# Mutational analysis of a minibinder against CutC

The target is a PF03932 family protein, CutC, from Actinomycetes.

Target sequence: MAAVSTDGSGLGRVVVELCVGDLAGIDTARSAGADRVEFCRDLSCGGLTPDPAEISEALSRCPSGGLQVLIRSRPGDFVYGDDEIEAMCAQIRAIRAEHDRWIAESSGEDAAAAAAPRLGFVVGALTPDLRIDARATARFVAAAGPHRLTFHRAFDQVVDQAAGLEDLVRLGYERVLTTGGHAAVADLPGLSALVEQAVDRLVILASGGLRSGNVAAALSATGAREVHMRAPADDGERTDPEEARRVVDAVRHRFRV

Starting binder sequence: SNKILEVTPIQLANFAEGLAKIAQIGLRNLEMAAEKNGGKVTEQDIKDTADLLDLFFSIAFKFFPAELKESSAARKKAKQ

This is the structural model for those sequences.
């Protein structure tokens, strides 16, 4: 059951996306009141594409804002060869097929489609000189069909992020997941600049060490409308239910300045 | 003689959805260019959008379905 969010601050509602590595993490995110999840496996290496066999169950358990699926076939860099791009496209198509099956197996074809959880793909590729790979993007767009794309933390390796943002807008991305800089932690001035540049053309999904203790200040400093974090348990793999609740609460209860 | 291509309804729907998305991306790019220039679209904006669509459509045709690559006549017709 999706939590009802009230944002009495007058700042508008902010989307909270939790990155989770298993189905139990999806349950934890939903119970905590997160709006959306990014579903991965093997979070110890930064995340890889989850098993397509788990997608039907993930769709049934995800929050009302839907399911974002990481497409990342290997650890390491984001400069992919042709065979690697094709493998990623095959993963996209397999996951689309699971979403199609989920809809087909629900009663009431038109009503079920209207109620289906949103599916999106978190996918990105860079050229060897660390720019957005437009040719790879064309293949991802074709494979994803109607489903929107989020560019992931590979964006933090793009040297000229202002130009990179314009590339993502032109290529039809919905969202970019970024620290706003080149480090592992949020760069609040960089995030603020990207939010201002993007306006309503691309969603900036703010990331980088965001936790219950710092997320409200980060939102105030940047104007970001979406935030992303893992809420990690002590083992670094599971989602901590207490931190998940605290980070959602911190976002929901921030005050207008 | 031309080969008969057997395409499932799901393959056809997926291909059509991909083409529709590519067109939507092109249209959005033109809309954003117009908003930036007070409702006007320059020749360069049109060329930039055409180049993007050419890239995206050529990729879509190349990879769906493999049988489409066997028809050089169909490929030539898709080219401007």
């Amino acid at each position: 059951m999706a939590a009802v969010s009230t944002d009495g601050s007058g700042l508008g509602r902010v989307v909270v996306e939790l990155c989770v590595g298993d189905l139990a993490g999806i349950d934890t995110a939903r119970s905590a009141g997160a709006d959306r999840v990014e579903f991965c496996r093997d979070l110890s290496c930064g995340g890889l594409t989850p098993d397509p066999a788990e997608i039907s169950e993930a769709l049934s358990r995800c929050p009302s804002g839907g399911l974002q699926v990481l497409i990342r076939s290997r650890p390491g860099d984001f400069v992919y060869g042709d065979d690697e791009i094709e493998a990623m496209c095959a993963q996209i198509r397999a996951i689309r097929a699971e979403h199609d099956r989920w809809i087909a197996e629900s009663s009431g074809e038109d009503a079920a489609a209207a109620a289906a959880p949103r599916l999106g793909f978190v996918v990105g590729a860079l050229t060897p000189d660390l720019r957005i790979d437009a040719r790879a993007t064309a293949r991802f767009v074709a494979a994803a069909g109607p489903h929107r794309l989020t560019f992931h933390r590979a964006f933090d390796q793009v040297v000229d992020q202002a130009a990179g943002l314009e590339d993502l807008v032109r290529l039809g991305y919905e969202r970019v997941l970024t620290t706003g800089g080149h480090a592992a932690v949020a760069d609040l001035p960089g995030l603020s600049a990207l939010v201002e540049q993007a306006v309503d053309r691309l969603v900036i999904l703010a990331s980088g060490g965001l936790r219950s203790g710092n997320v409200a200040a980060a939102l105030s400093a940047t104007g970001a409308r979406e935030v992303h974090m893992r809420a990690p348990a002590d083992d670094g793999e599971r989602t901590d239910p207490e931190e998940a609740r605290r980070v959602v609460d911190a976002v929901r209860h921030r005050f207008r300045v | 003689s031309n080969k008969i291509l057997e395409v499932t309804p799901i393959q056809l729907a997926n291909f059509a959805e991909g083409l529709a998305k590519i067109a939507q991306i092109g249209l959005r790019n033109l809309e954003m260019a117009a908003e930036k220039n007070g409702g006007k679209v320059t020749e360069q904006d049109i060329k930039d959008t055409a180049d993007l669509l050419d890239l995206f459509f050529s990729i879509a045709f190349k990879f769906f379905p493999a049988e489409l690559k066997e028809s050089s006549a169909a490929r030539k017709k898709a080219k401007q």

All structures and binding outcomes here are computed predictions, not experimental measurements.

## 1. D51E

D51E is predicted to make the binder more potent than the starting design, and this variant becomes the current lead. Neither side chain at this helix 2 position contacts the target steadily, so any benefit is probably indirect. The pose shifts: binder L55 gains packing against target R135 and A138, and binder S58 hydrogen-bonds to R135, while binder L52 leaves target R170.

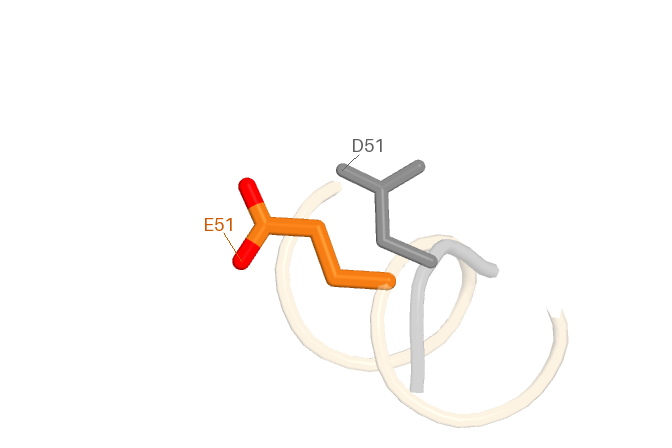
D51E, with the old side chain gray and the new one orange; target residues, blue in the close-ups, are too distant to appear here. In every panel, a dashed line is a polar contact in that particular model; the text goes by what most predictions agree on, which may be fewer bonds.

## 2. N14H + E17V

Modelled with the target, N14H + E17V appears to bind more weakly than the current lead. On binder helix 1, N14 hydrogen-bonds to target R93 and E17 forms a salt bridge with target R96. Both interactions disappear as the pose shifts, leaving H14 grazing target R96 and D100, and V17 against target P146. The lost polar pairings may explain the decline, and neither mutation is kept.

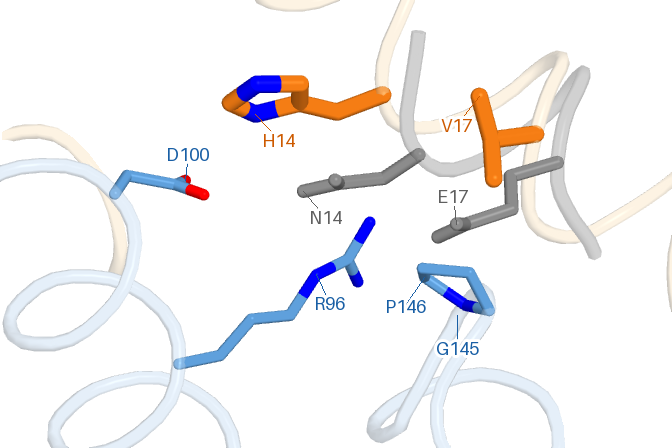
N14H + E17V near target R96, D100, G145 and P146, with the old binder superimposed on the new pose.

## 3. F63E + E70Q

F63E + E70Q looks like an improvement in predicted binding and becomes the current lead. On helix 2, position 63 trades packing against target A142 for a salt bridge with target R139, despite the nearby negative charge of target E86. Binder Q70 hydrogen-bonds to target R93 and the A90 backbone, whereas E70 had no steady contact. The pose shifts again, and binder N14 gains a hydrogen bond to target D100. Either mutation could be responsible.

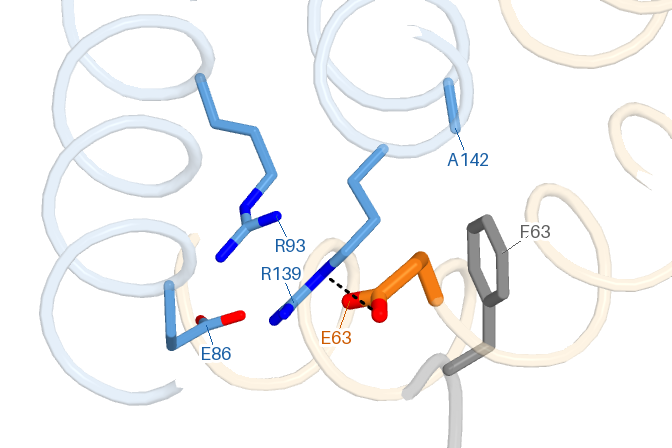
F63E among target E86, R93, R139 and A142.

## 4. N14K + I59Y

N14K + I59Y leaves the binder about as sticky toward the target in the model, and the lead is unchanged. Binder K14 gives up the hydrogen bond to target D100. On helix 2, Y59 preserves the packing against target A138 and R139 and adds a hydrogen bond to target R135. The loss and gain may offset each other.

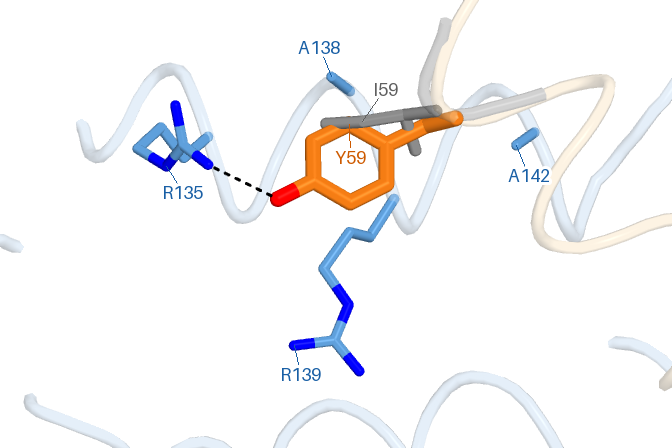
I59Y beside target R135, A138, R139 and A142.

## 5. K21E

Taken alone, K21E is expected to bind less tightly than the current lead and is discarded. On helix 1, it replaces a like-charge approach to target R148 with a salt bridge. However, it loses the lysine's packing against target P146 and hydrogen bond to the target H147 backbone. Fit against this loop seems to matter more than charge pairing.

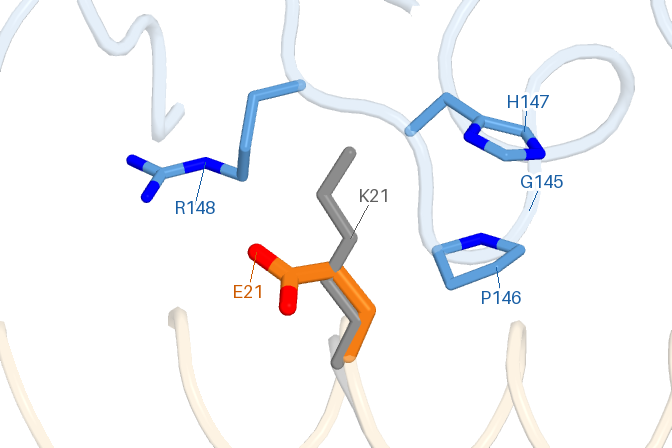
K21E at the target loop of G145, P146, H147 and R148.

## 6. E17D + F56Y

E17D + F56Y is predicted to leave potency about the same and is not carried forward. Binder D17 still rests against target P146. On helix 2, Y56 retains the ring's contacts with target A138, V141 and L171, and its added hydrogen bond to the L171 backbone brings no evident net benefit.

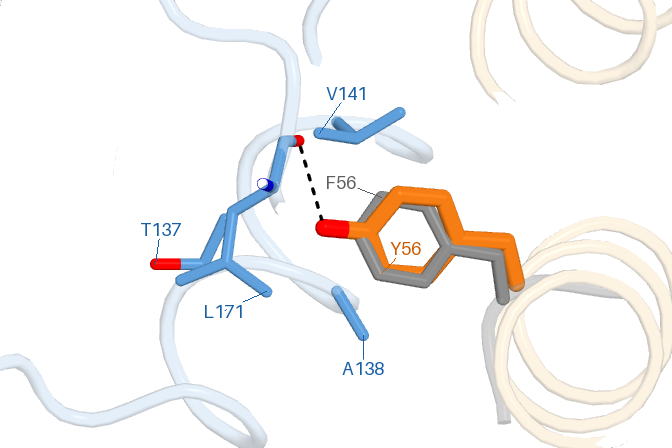
F56Y with target T137, A138, V141 and L171.

## 7. K21Y + E67D

In the modelled complex, K21Y + E67D seems no different as a binder, so the lead stands. Binder Y21 exchanges the lysine's contacts for packing against target V141 and R148 and a hydrogen bond to the target G172 backbone. On helix 2, the shorter D67 still touches target R93 but loses the salt bridge to R96, which could mask a gain at position 21.

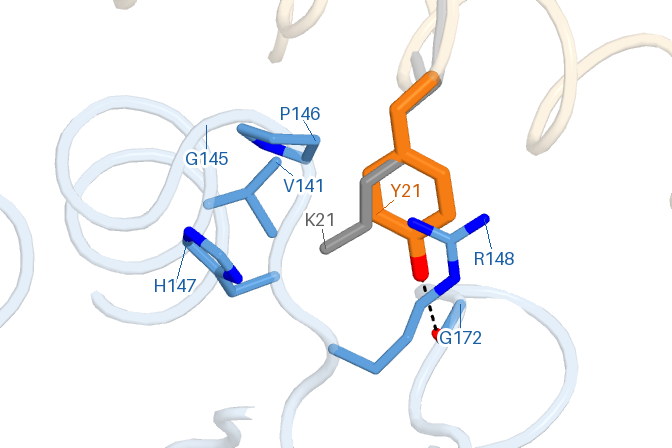
K21Y among target V141, G145, P146, H147, R148 and G172.

## 8. I10F + K21H

I10F + K21H looks like a step forward in predicted affinity and becomes the current lead. On helix 1, F10 packs against target D100, where I10 had no steady contact. Binder H21 hydrogen-bonds to the target G145 backbone and to R148, and also packs against that arginine. A largely neutral ring plausibly suits the loop by providing contact without repulsion, although the two mutations are not tested separately.

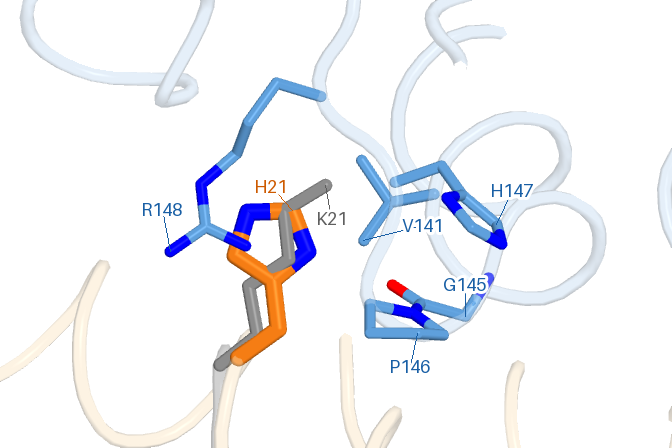
K21H with target V141, G145, P146, H147 and R148.

## 9. H21D + A78I

H21D + A78I makes the binder less sticky in the model and is dropped. Binder D21 only brushes target G145 and P146, losing the histidine's hydrogen bonds and packing. Near the binder's C-terminus, I78 makes fuller contact with target R101 than alanine does. Together with K21E, this suggests that acids suit position 21 poorly, though A78I may also contribute.

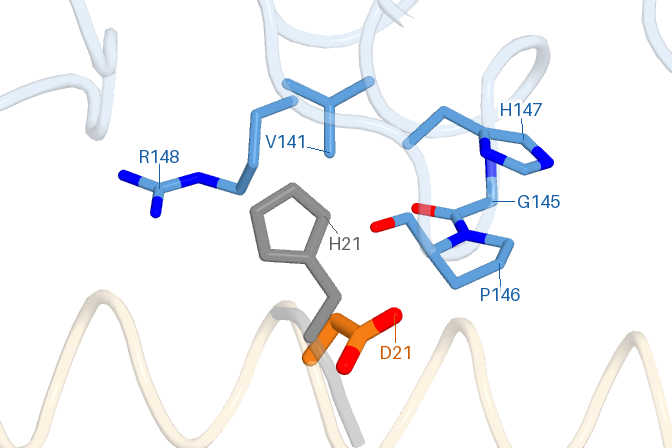
H21D near target V141, G145, P146, H147 and R148.

## 10. I22A + E63D

I22A + E63D may well bind as tightly as the current lead, by prediction, and does not replace it. Alanine at position 22 on helix 1 gives up most of the packing against target V141, which binder H21 now contacts. Binder D63 keeps the salt bridge to target R139, suggesting that either acid can serve there.

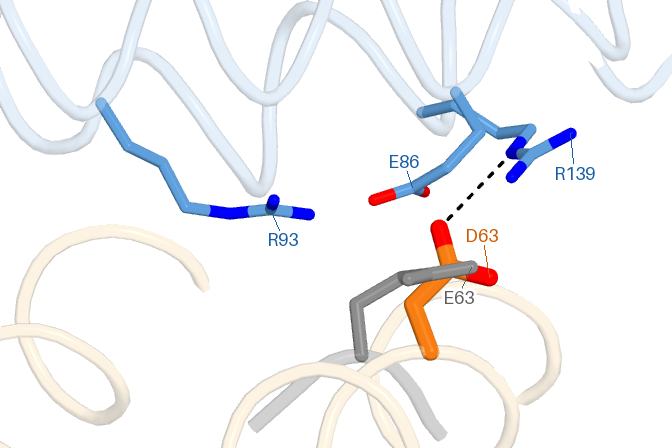
E63D with target E86, R93 and R139.

## 11. I25L

I25L is predicted to lower potency and is not kept. On helix 1, leucine retains the contact with target G172 and adds one with L171. Elsewhere, hydrogen bonds from the binder's N14 backbone to target R96 and from binder H21 to target G145 are lost. The different branching may disturb how the helix sits.

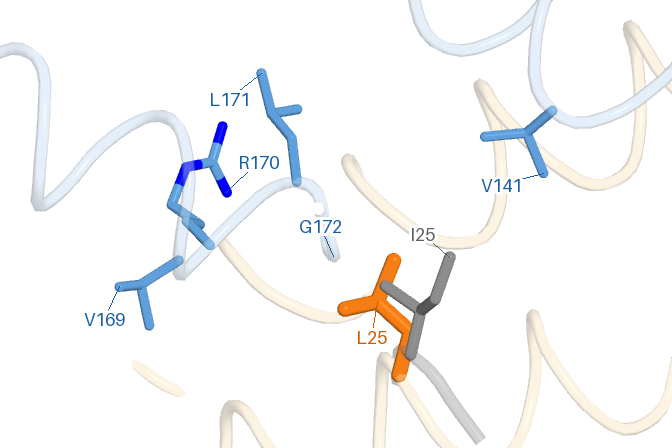
I25L beside target V141, V169, R170, L171 and G172.

## 12. G18W

Modelled with the target, G18W appears to be a far weaker binder and is discarded. G18 on helix 1 lies just within reach of target G145 and P146. Tryptophan packs against target A142 and G145, but binder F10 leaves target D100, and binder N14 loses its hydrogen bonds to target R96 and D100. The large ring probably wedges the helix out of place.

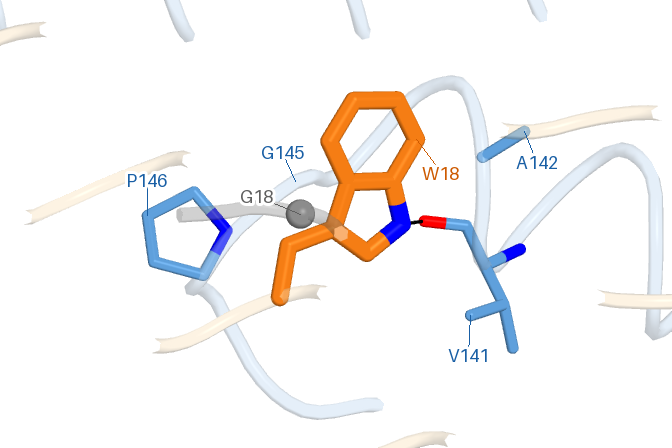
G18W against target V141, A142, G145 and P146.

## 13. I22N

I22N looks like a step backward in predicted binding, and the lead stands. The asparagine makes only glancing contact with target V141, and binder H21 loses its hydrogen bond to target G145. Because the variant containing I22A holds level, lost bulk seems an insufficient explanation. A polar amide may be poorly suited to this nonpolar spot.

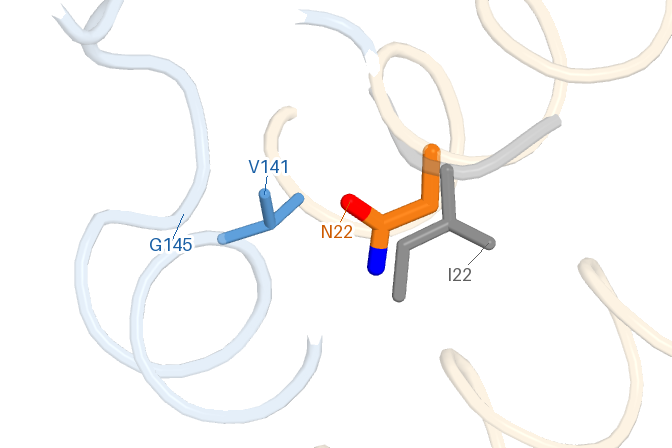
I22N near target V141 and G145.

## 14. M32R + E63R

M32R + E63R reduces the binder's modelled stickiness and is not adopted. On helix 1, R32 packs against target V169 and R201 as methionine does, but neighboring binder R28 loses its hydrogen bond to the R201 backbone. Binder R63 pairs with target E86 instead of R139 and approaches the like charge of target R93. Added positive charge may be unfavorable on this arginine-rich surface.

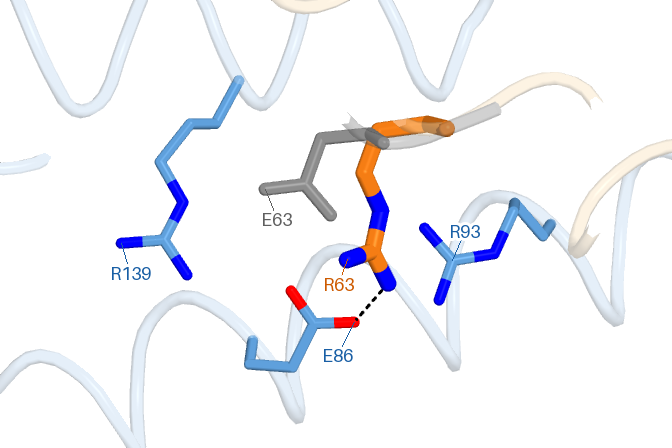
E63R among target E86, R93 and R139.

## 15. E17D + A60V

E17D + A60V is expected to bind less tightly than the current lead and is dropped. Binder D17 keeps its contact with target P146, while V60 on helix 2 presses on target A142, which alanine only grazes. Binder N14 loses both hydrogen bonds to the target. Since E17D is tolerated in variant 6, crowding by valine is the likelier cause, although it is not isolated.

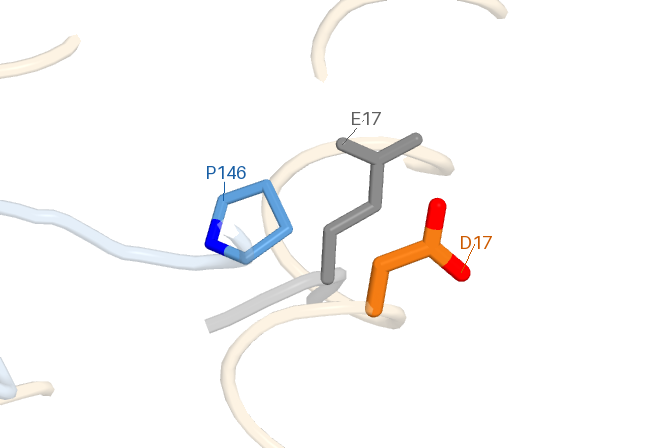
E17D beside target P146.

## 16. F56L + Q70E

F56L + Q70E is predicted to make the binder less potent, and neither mutation is kept. Binder L56 still packs against target A138 and V141 but no longer reaches L171. Binder E70 replaces the hydrogen bonds to target A90 and R93 with one to the target A94 backbone. Either loss could account for the decline.

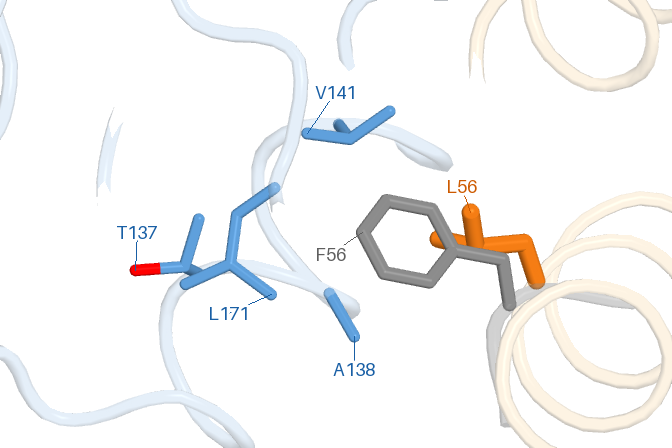
F56L with target T137, A138, V141 and L171.

## Final design and target preferences

The best design is variant 8, which carries I10F + K21H + D51E + F63E + E70Q. It is predicted to bind far better than the starting design, with a confidently modelled interface.

Final binder sequence: SNKILEVTPFQLANFAEGLAHIAQIGLRNLEMAAEKNGGKVTEQDIKDTAELLDLFFSIAFKEFPAELKQSSAARKKAKQ

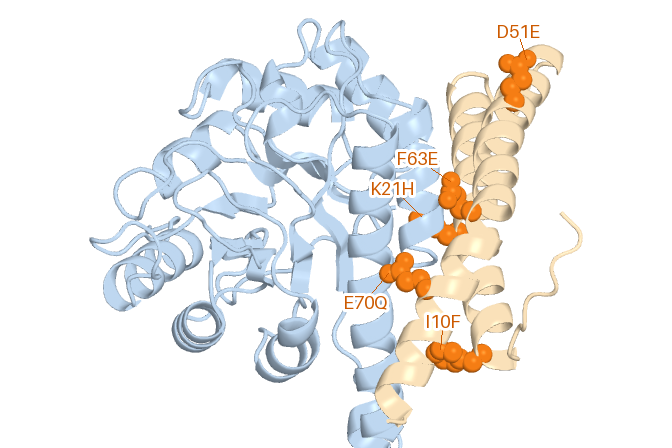
The final complex, with the target pale blue, the binder pale orange and side chains that differ from the start shown as orange spheres.

The predictions favor a nonpolar core surrounded by polar contacts, although paired mutations leave several individual roles uncertain. Binder I22, L55, F56 and I59 cover the patch formed by target A138, V141 and L171, with an aromatic ring apparently preferred at 56. Binder I25, R28, N29, M32 and L52 extend the interface across target V169 to G172 and R201, and isoleucine is favored over leucine at 25.

At the rim, the favored design places F10 and N14 at target D100, and the hydrogen-bonding ring of H21 at target G145 and R148. It meets target R139 and R96 with acids at binder positions 63 and 67, and target A90 and R93 with glutamine at 70. Binder E51 helps without a steady contact.

The predictions argue most strongly against bulk at binder position 18. They also disfavor acids at 21, asparagine at 22 and, less certainly, valine at 60 and added arginines at 32 and 63. A new salt bridge or packing contact tends not to improve predicted binding when it displaces existing hydrogen bonds.